The target is an FeS cluster biogenesis domain-containing protein from a Bacteroidales bacterium. The site spans a helix, several strands and their neighboring loops, with a mix of hydrophobic and polar side chains.

Target sequence: MENHSTKTGGFRVSDQAAEKFKEIIDSMEERPAGVRIYNASGCCGASVQMELAEGLRPGEMEVDVEGVPFFVASDFLPELSPVTIDFTDGGFRLLGFHKSEGCCGGH

The binder was a nanobody of 126 residues, which started as: QVQLVESGGGLVQAGGSLRLSCAVSGRTSDVKTLGWFRQAPGKEREFVATIIWASVFTLYADSVKGRFTISRDTAKNMVFLQMNSLKIEDTALYYCAVALKLDLGGLGGPIGYDYWGQGTQVTVSS

The two are predicted to dock like this:
Amino acid sequence: MENHSTKTGGFRVSDQAAEKFKEIIDSMEERPAGVRIYNASGCCGASVQMELAEGLRPGEMEVDVEGVPFFVASDFLPELSPVTIDFTDGGFRLLGFHKSEGCCGGH
Amino acid sequence: QVQLVESGGGLVQAGGSLRLSCAVSGRTSDVKTLGWFRQAPGKEREFVATIIWASVFTLYADSVKGRFTISRDTAKNMVFLQMNSLKIEDTALYYCAVALKLDLGGLGGPIGYDYWGQGTQVTVSS
């Protein structure tokens, strides 16, 4: 039973994904502060994207999940509460994300 | 604009080796990642390997891990794919691709890649 996520954020990160985020962060010549998760509009696909972050921006919260610093807009963080970020088959996967609008319905 | 030219494909016997090259030109300062993909006749294009341009981080498809090595020469704007222990199932048209944005969720798939080369044929015979 892990209780760390209830204090630092709602979403989860698997051990495999956490190791990969740390590996990427440690590999960068100019070390980033962590990973930014944000909503990017896309047709018929997951709209959540992840980039390397230089630091906290206005309107964001810093959330530590499994030893990885994440930066997420305060108004977006609740939408990630059902999400688990995993790493399988050579890629990151965001499991449990459900966006009620915005995909292909408006096209 | 970024332009990509692959070379180094050819015919090789199973167990042999080939080295593919991808020359990257144009606005190369905007490149964040480069990947190799392949497409066999009658199959969908599949991920082979990727490298984050500003680091040593690399990622491989499970089917090529341990046999293929991606590398880069930043001074010459070149990326390479060293293919060892080639198998008949490695036969495909191999493409290099670059992304101008580093999306961590897109590293192992084609969606985030903005520019593609014409491809170089690799044919592995028994």

Numbering runs sequentially along each chain and follows no antibody scheme. Every structure here was predicted, and every binding outcome was inferred from those predictions without measurement.

In the starting model, the binder's CDR2 loop lay against the target helix from K20 to S27 and reached across to F87 and G90. CDR3 ran along the target strand around M50. Each round was compared with the working design, the best one up to that point.

## Round 1: L59Q

Glutamine replaced the binder's L59, a CDR2 residue resting against target F87 and G90. The result was a large predicted loss, and the starting design stayed. The variant could not be placed reliably on the target, so it offered no contacts to inspect. A polar amide may have been a poor neighbor for the F87 ring.

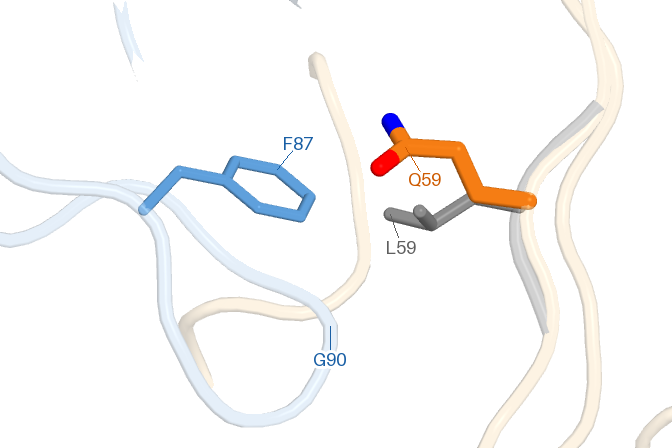
L59Q laid onto the earlier pose beside target F87 and G90, with the old side chain gray, the new one orange and target residues blue. Only one of the repeated predictions is pictured each time, with dashes for its possible hydrogen bonds; a bond that most other predictions lack is treated as absent in the text.

## Round 2: V56T/G106R

In CDR2, V56 only grazed target S27, while G106 in CDR3 had no consistent partner. The pair of edits was predicted to improve binding and entered the working design. T56 still grazed S27, and R106 now brushed target S47 and Q49. Arginine's reach toward these polar residues may have helped, but such faint contacts explain little, and neither edit was tested alone.

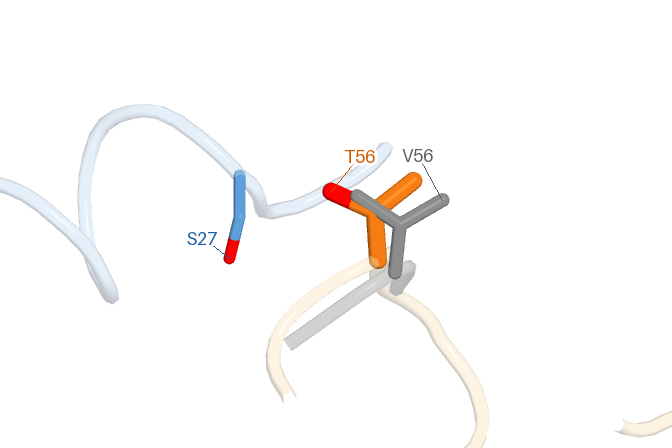
V56T beside target S27.

## Round 3: S55Y/L104M

S55 in CDR2 hydrogen-bonded to target S27 and touched M28. L104 in CDR3 sat in a hydrophobic pocket formed by target F21, I24, V35, M50 and F92, with its backbone bonded to that of M50. The variant was far inferior by the score and was dropped. No reliable pose emerged. Tyrosine may have crowded the helix end, or flexible methionine may have filled the pocket less well than branched leucine.

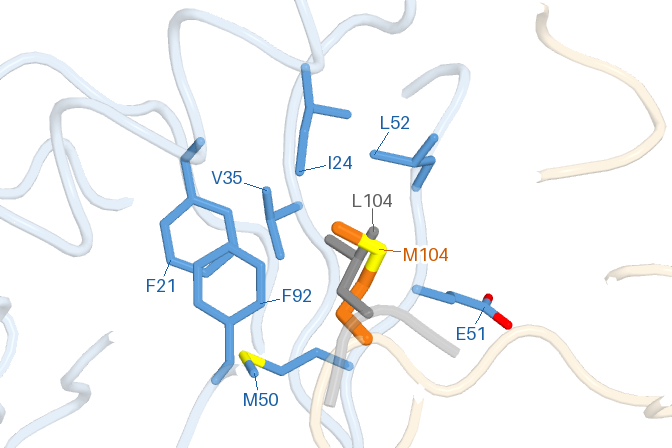
L104M among target F21, I24, V35, M50 and F92.

## Round 4: L102K/L104Y

Both edits fell in CDR3, where L102 leaned on target L52 and L104 occupied the pocket. They were predicted to impair binding severely, and both leucines stayed. The binder's placement was again uncertain. A charge beside L52 and a large, hydroxyl-bearing ring in the pocket were both plausible causes.

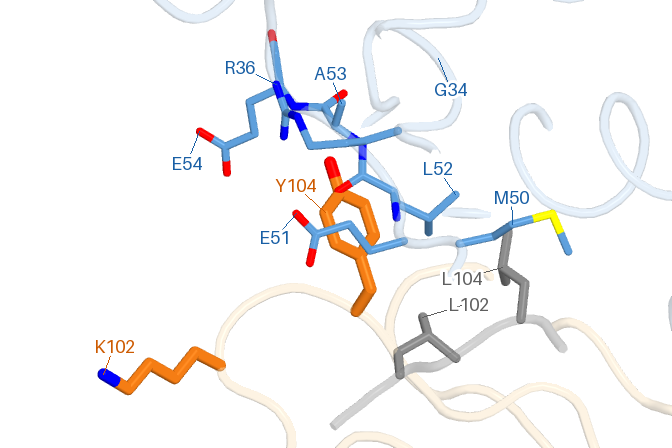
L102K/L104Y laid onto the earlier pose near target M50, E51 and L52.

## Round 5: G108L

Leucine replaced G108 in CDR3, which had skimmed target G90. This brought a predicted loss and was not kept. L108 did lie against target G90 and G91, so the contacts alone do not explain the result. That turn offers mostly backbone, which may give a bulky hydrophobic group little reward.

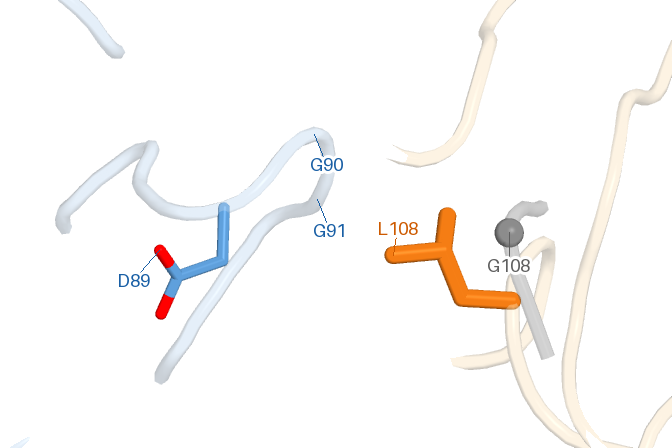
G108L beside target D89, G90 and G91.

## Round 6: D103R/G105D

Within CDR3, D103 rested on target Q49 and G105 lightly touched M50 and F92. Predicted binding was essentially unchanged, and the working design stood. R103 hydrogen-bonded to Q49, D105 bonded to the M50 backbone, and L104 gained contact with target E51. However, the binder's K101 lost its own bond to Q49, so the polar interactions may simply have been traded.

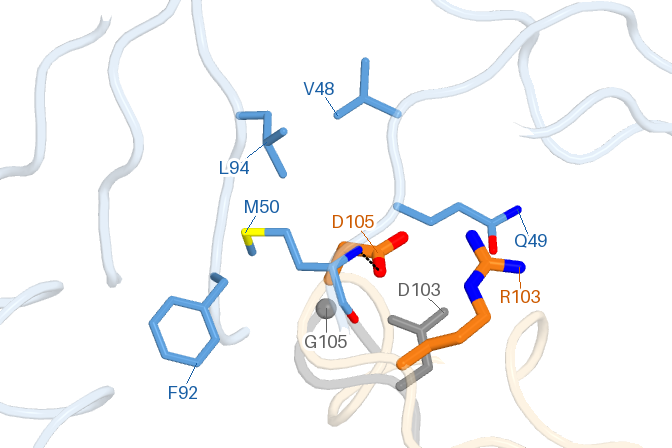
D103R/G105D near target Q49, M50 and F92.

## Round 7: G105L

The same glycine, with its slight contact to target M50 and F92, now became leucine. The variant was superior by the score and became the working design. L105 settled against target V48, Q49, M50, F92, R93 and L94. It probably filled a largely hydrophobic space between the strands that glycine had left empty and that charged aspartate had been ill suited to occupy.

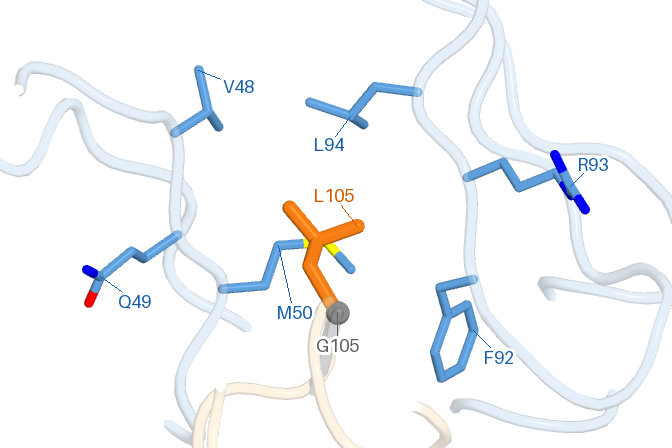
G105L among target V48, M50, F92 and L94.

## Round 8: S55G/D103N

S55 held its hydrogen bond to target S27, while D103 touched Q49 and bonded to the M50 backbone. The variant came out about level by the score and was not adopted. N103 kept those contacts and added a bond to Q49. G55 lost the serine's bond, but neighboring T56 formed a backbone bond with S27, which may have compensated.

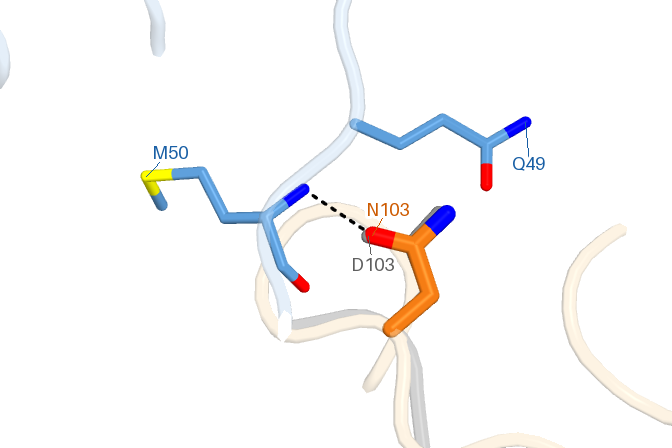
D103N beside target Q49 and M50.

## Round 9: L59P/G108N

L59 still lay against target F87 and G90, and G108 made only glancing contact with G90. Together the edits gave a predicted gain, and both were carried forward.

P59 kept the G90 contact, while N108 touched G90 and G91 and hydrogen-bonded to the target's D89 backbone. Elsewhere, binder F47 met G90, A54 met E29 and F57 met F87, although S55 lost its packing against S27 and L104 its contact with V35. An amide plausibly suited the turn's backbone better than leucine had, and proline, unlike glutamine, kept position 59 nonpolar. Their separate contributions remained unknown.

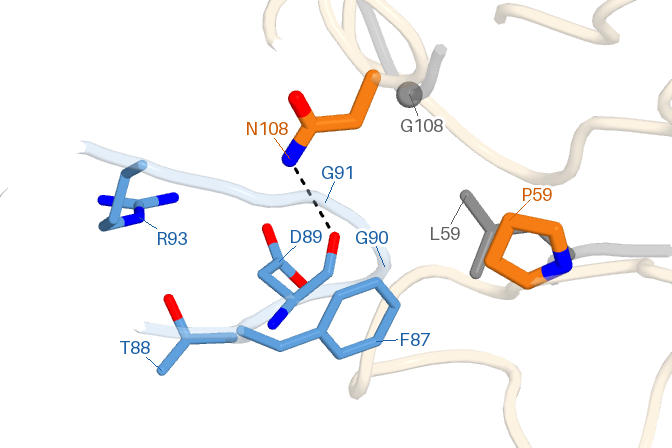
L59P/G108N beside target F87, D89, G90 and G91.

## Round 10: D103L/L104T

D103 and L104 both bonded to the target's M50 backbone, with the aspartate against Q49 and the leucine against F21, M50 and F92. Replacing them caused a large predicted loss, so neither edit was kept. The binder shifted, leaving L103 against target E51 and T104 scarcely reaching M50 and E51. Threonine was probably too short and polar for the pocket, though D103L may have shared the blame.

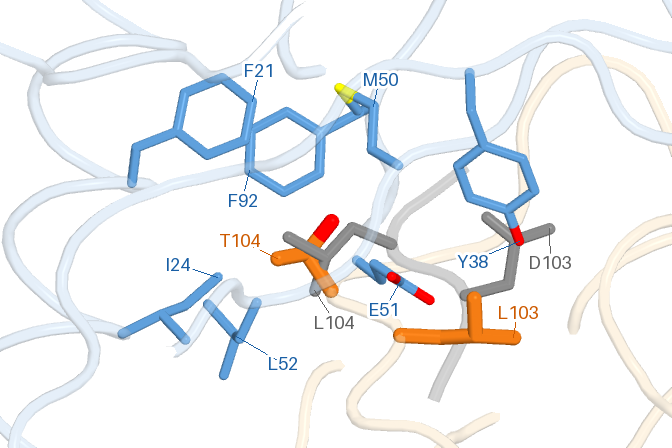
D103L/L104T near target F21, M50, E51 and F92.

## Round 11: A54R/S55G

In CDR2, A54 lay against target E29 with their backbones hydrogen-bonded, and S55 engaged S27 and M28. The edits made no clear difference to predicted binding and were left out. R54 kept the backbone bond and added a salt bridge to E29. As before, G55 gave up the S27 bond and T56 formed one, while binder L107 lost contact with target F92. The changes may have canceled out, and surface salt bridges often add little because water competes for both charges.

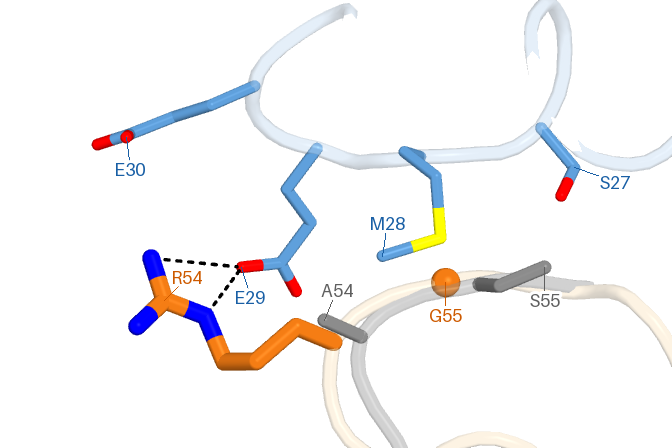
A54R/S55G beside target S27, M28 and E29.

## Round 12: S55Y

Tyrosine, this time on its own, replaced the serine that bonded to target S27 and touched M28. It was predicted to impair binding, and serine stayed. Y55 touched both residues but made no hydrogen bond. A54 also lost its hold on E29, and L107 its contact with F92. Since glycine had appeared tolerable here, excess bulk seemed a likelier cause than the missing serine bond.

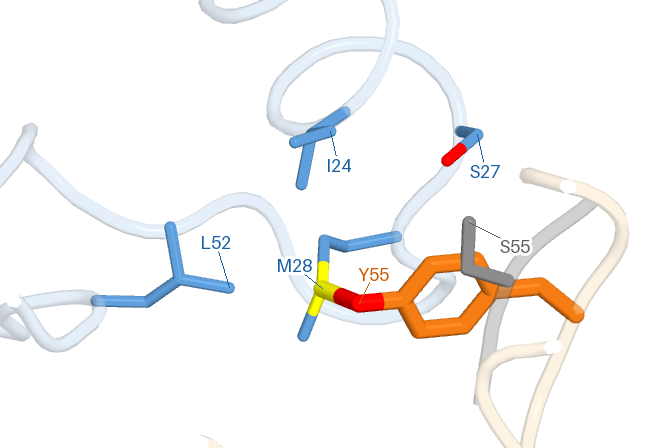
S55Y near target I24, S27 and M28.

## Round 13: L105W

Tryptophan replaced L105, which spanned the target strands from V48 to M50 and from F92 to L94. The variant proved far inferior by the score and was discarded. W105 touched only F92, R93 and L94. Binder K101, D103 and R106 lost their hydrogen bonds to target Q49, M50 and V48, respectively. The large ring apparently pried CDR3 away from that strand.

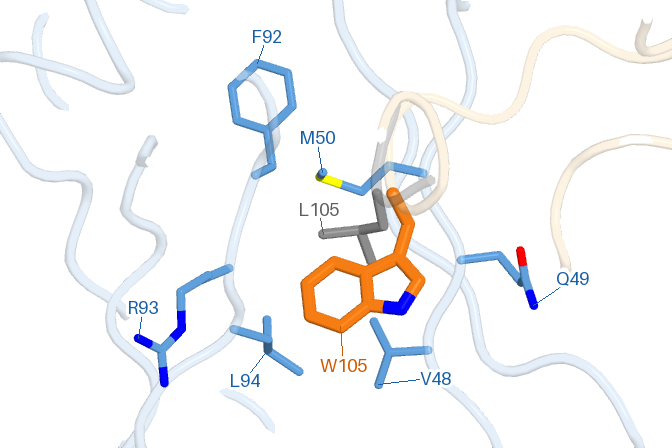
L105W among target V48, M50, F92 and L94.

## Round 14: R106G/N108P

By now R106 hydrogen-bonded to target S47 and the V48 backbone, while N108 bonded to the D89 backbone and touched G90 and G91. The outcome was a predicted loss, leaving the working design in place. G106 had no lasting contact, P108 touched only G91, and L107 left target F92. Neither glycine nor proline has a side chain that can donate a hydrogen bond, so either edit could have contributed.

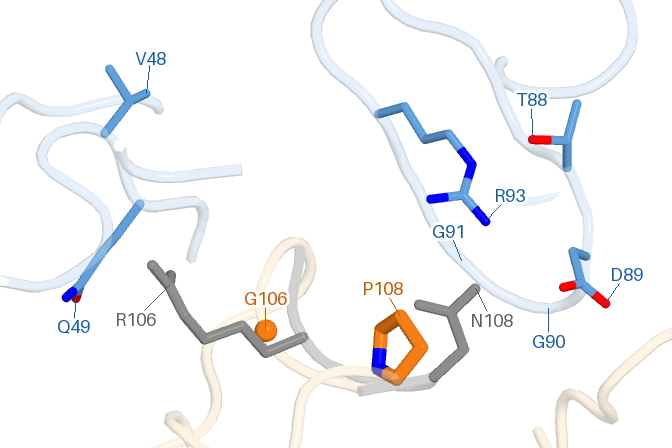
R106G/N108P near target V48, D89, G90 and G91.

## Round 15: L104F

Phenylalanine took the place of the leucine lodged against target F21, M50 and F92. It was inferior by the score and was not retained. F104 kept those contacts and the M50 backbone bond, and also reached target I24, V35, E51 and L52. Meanwhile, binder S55 lost its hydrogen bond to S27. The wider contact may have reflected crowding in the pocket.

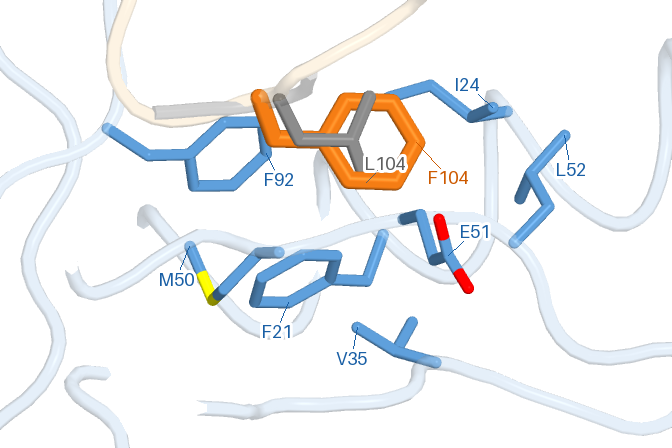
L104F among target F21, I24, V35, M50 and F92.

## Round 16: L104R

The same pocket leucine was changed to arginine. A large predicted loss followed, and leucine remained. The binder moved, with R104 only brushing target Y38, Q49, M50 and E51, and K101 losing its bonds to Y38 and Q49. Burying a charge among hydrophobic residues is costly, which probably kept arginine out of the pocket.

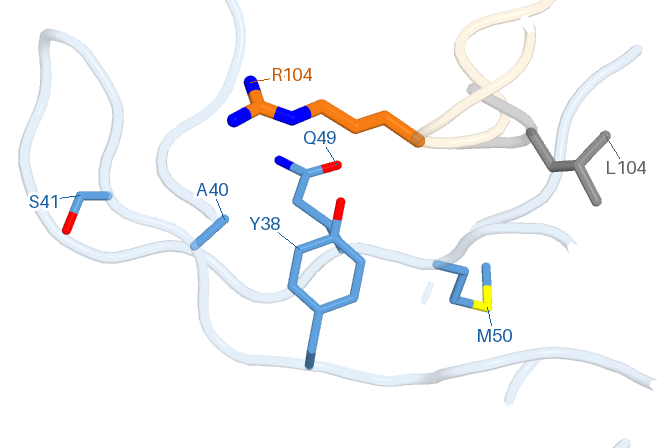
L104R near target Y38, Q49 and M50, with the old binder laid onto the new pose.

## Round 17: S55K/F57L

In CDR2, S55 engaged target S27 and M28, while F57 covered K20, E23, I24 and F87. The pair was predicted to impair binding greatly and was set aside. K55 touched S27 and M28 without a hydrogen bond, and L57 reached only E23 and I24. A54 lost its hold on E29, as it had with tyrosine at 55. Extra bulk at 55 and reduced coverage at 57 may both have mattered.

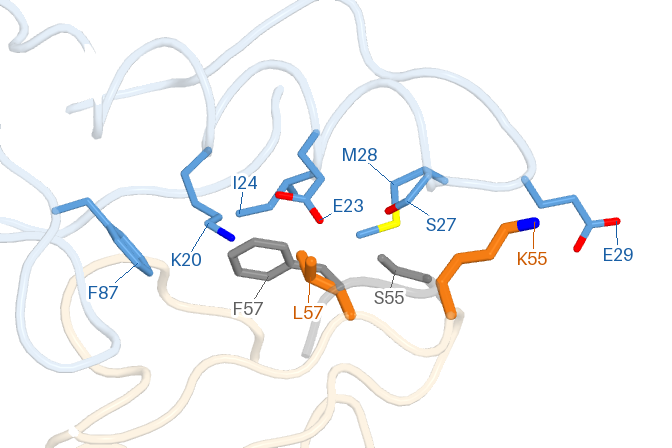
S55K/F57L near target K20, E23, I24, S27, M28 and F87.

## The final design

The best design was the one from round 9, carrying V56T/L59P/G105L/G106R/G108N. It was far superior to the start by the score, and its interface was predicted with confidence.

Final sequence: QVQLVESGGGLVQAGGSLRLSCAVSGRTSDVKTLGWFRQAPGKEREFVATIIWASTFTPYADSVKGRFTISRDTAKNMVFLQMNSLKIEDTALYYCAVALKLDLLRLNGPIGYDYWGQGTQVTVSS

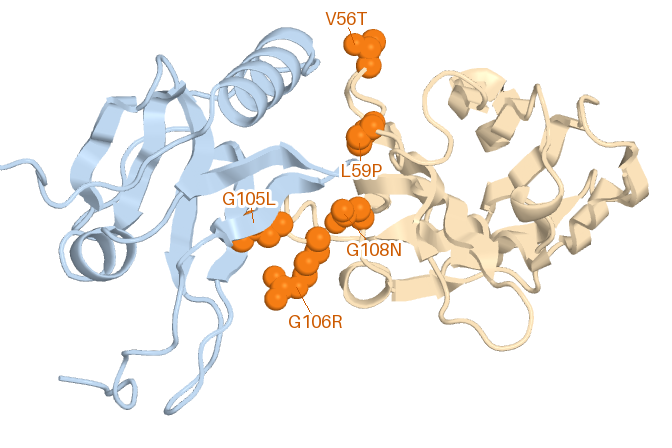
The final complex, with the target pale blue, the binder pale orange and side chains that differ from the start shown as orange spheres.

## What this target wants

The predictions favored a hydrophobic core of leucines at binder positions 104 and 105, one against target F21, M50 and F92 and the other spanning the strands that carry V48 and L94. Fit appeared to matter more than bulk: phenylalanine or arginine at 104 and tryptophan at 105 each brought a predicted loss alone.

Around that core, the favored designs placed polar side chains within hydrogen-bonding reach of the target: K101 to Y38 and Q49, R106 to S47 and V48, and N108 to D89. Position 103 seemed to accept several polar residues. Support for R106 and N108 came only from paired edits, and extra bonds did not always yield a predicted gain.

In CDR2, the predictions favored a small residue at 55 and, more tentatively, an aromatic ring at 57 and a nonpolar residue at 59. They argued against bulk at the helix end, a large hydrophobic group at 108, and any edit that pulled CDR3 off the target's M50 strand.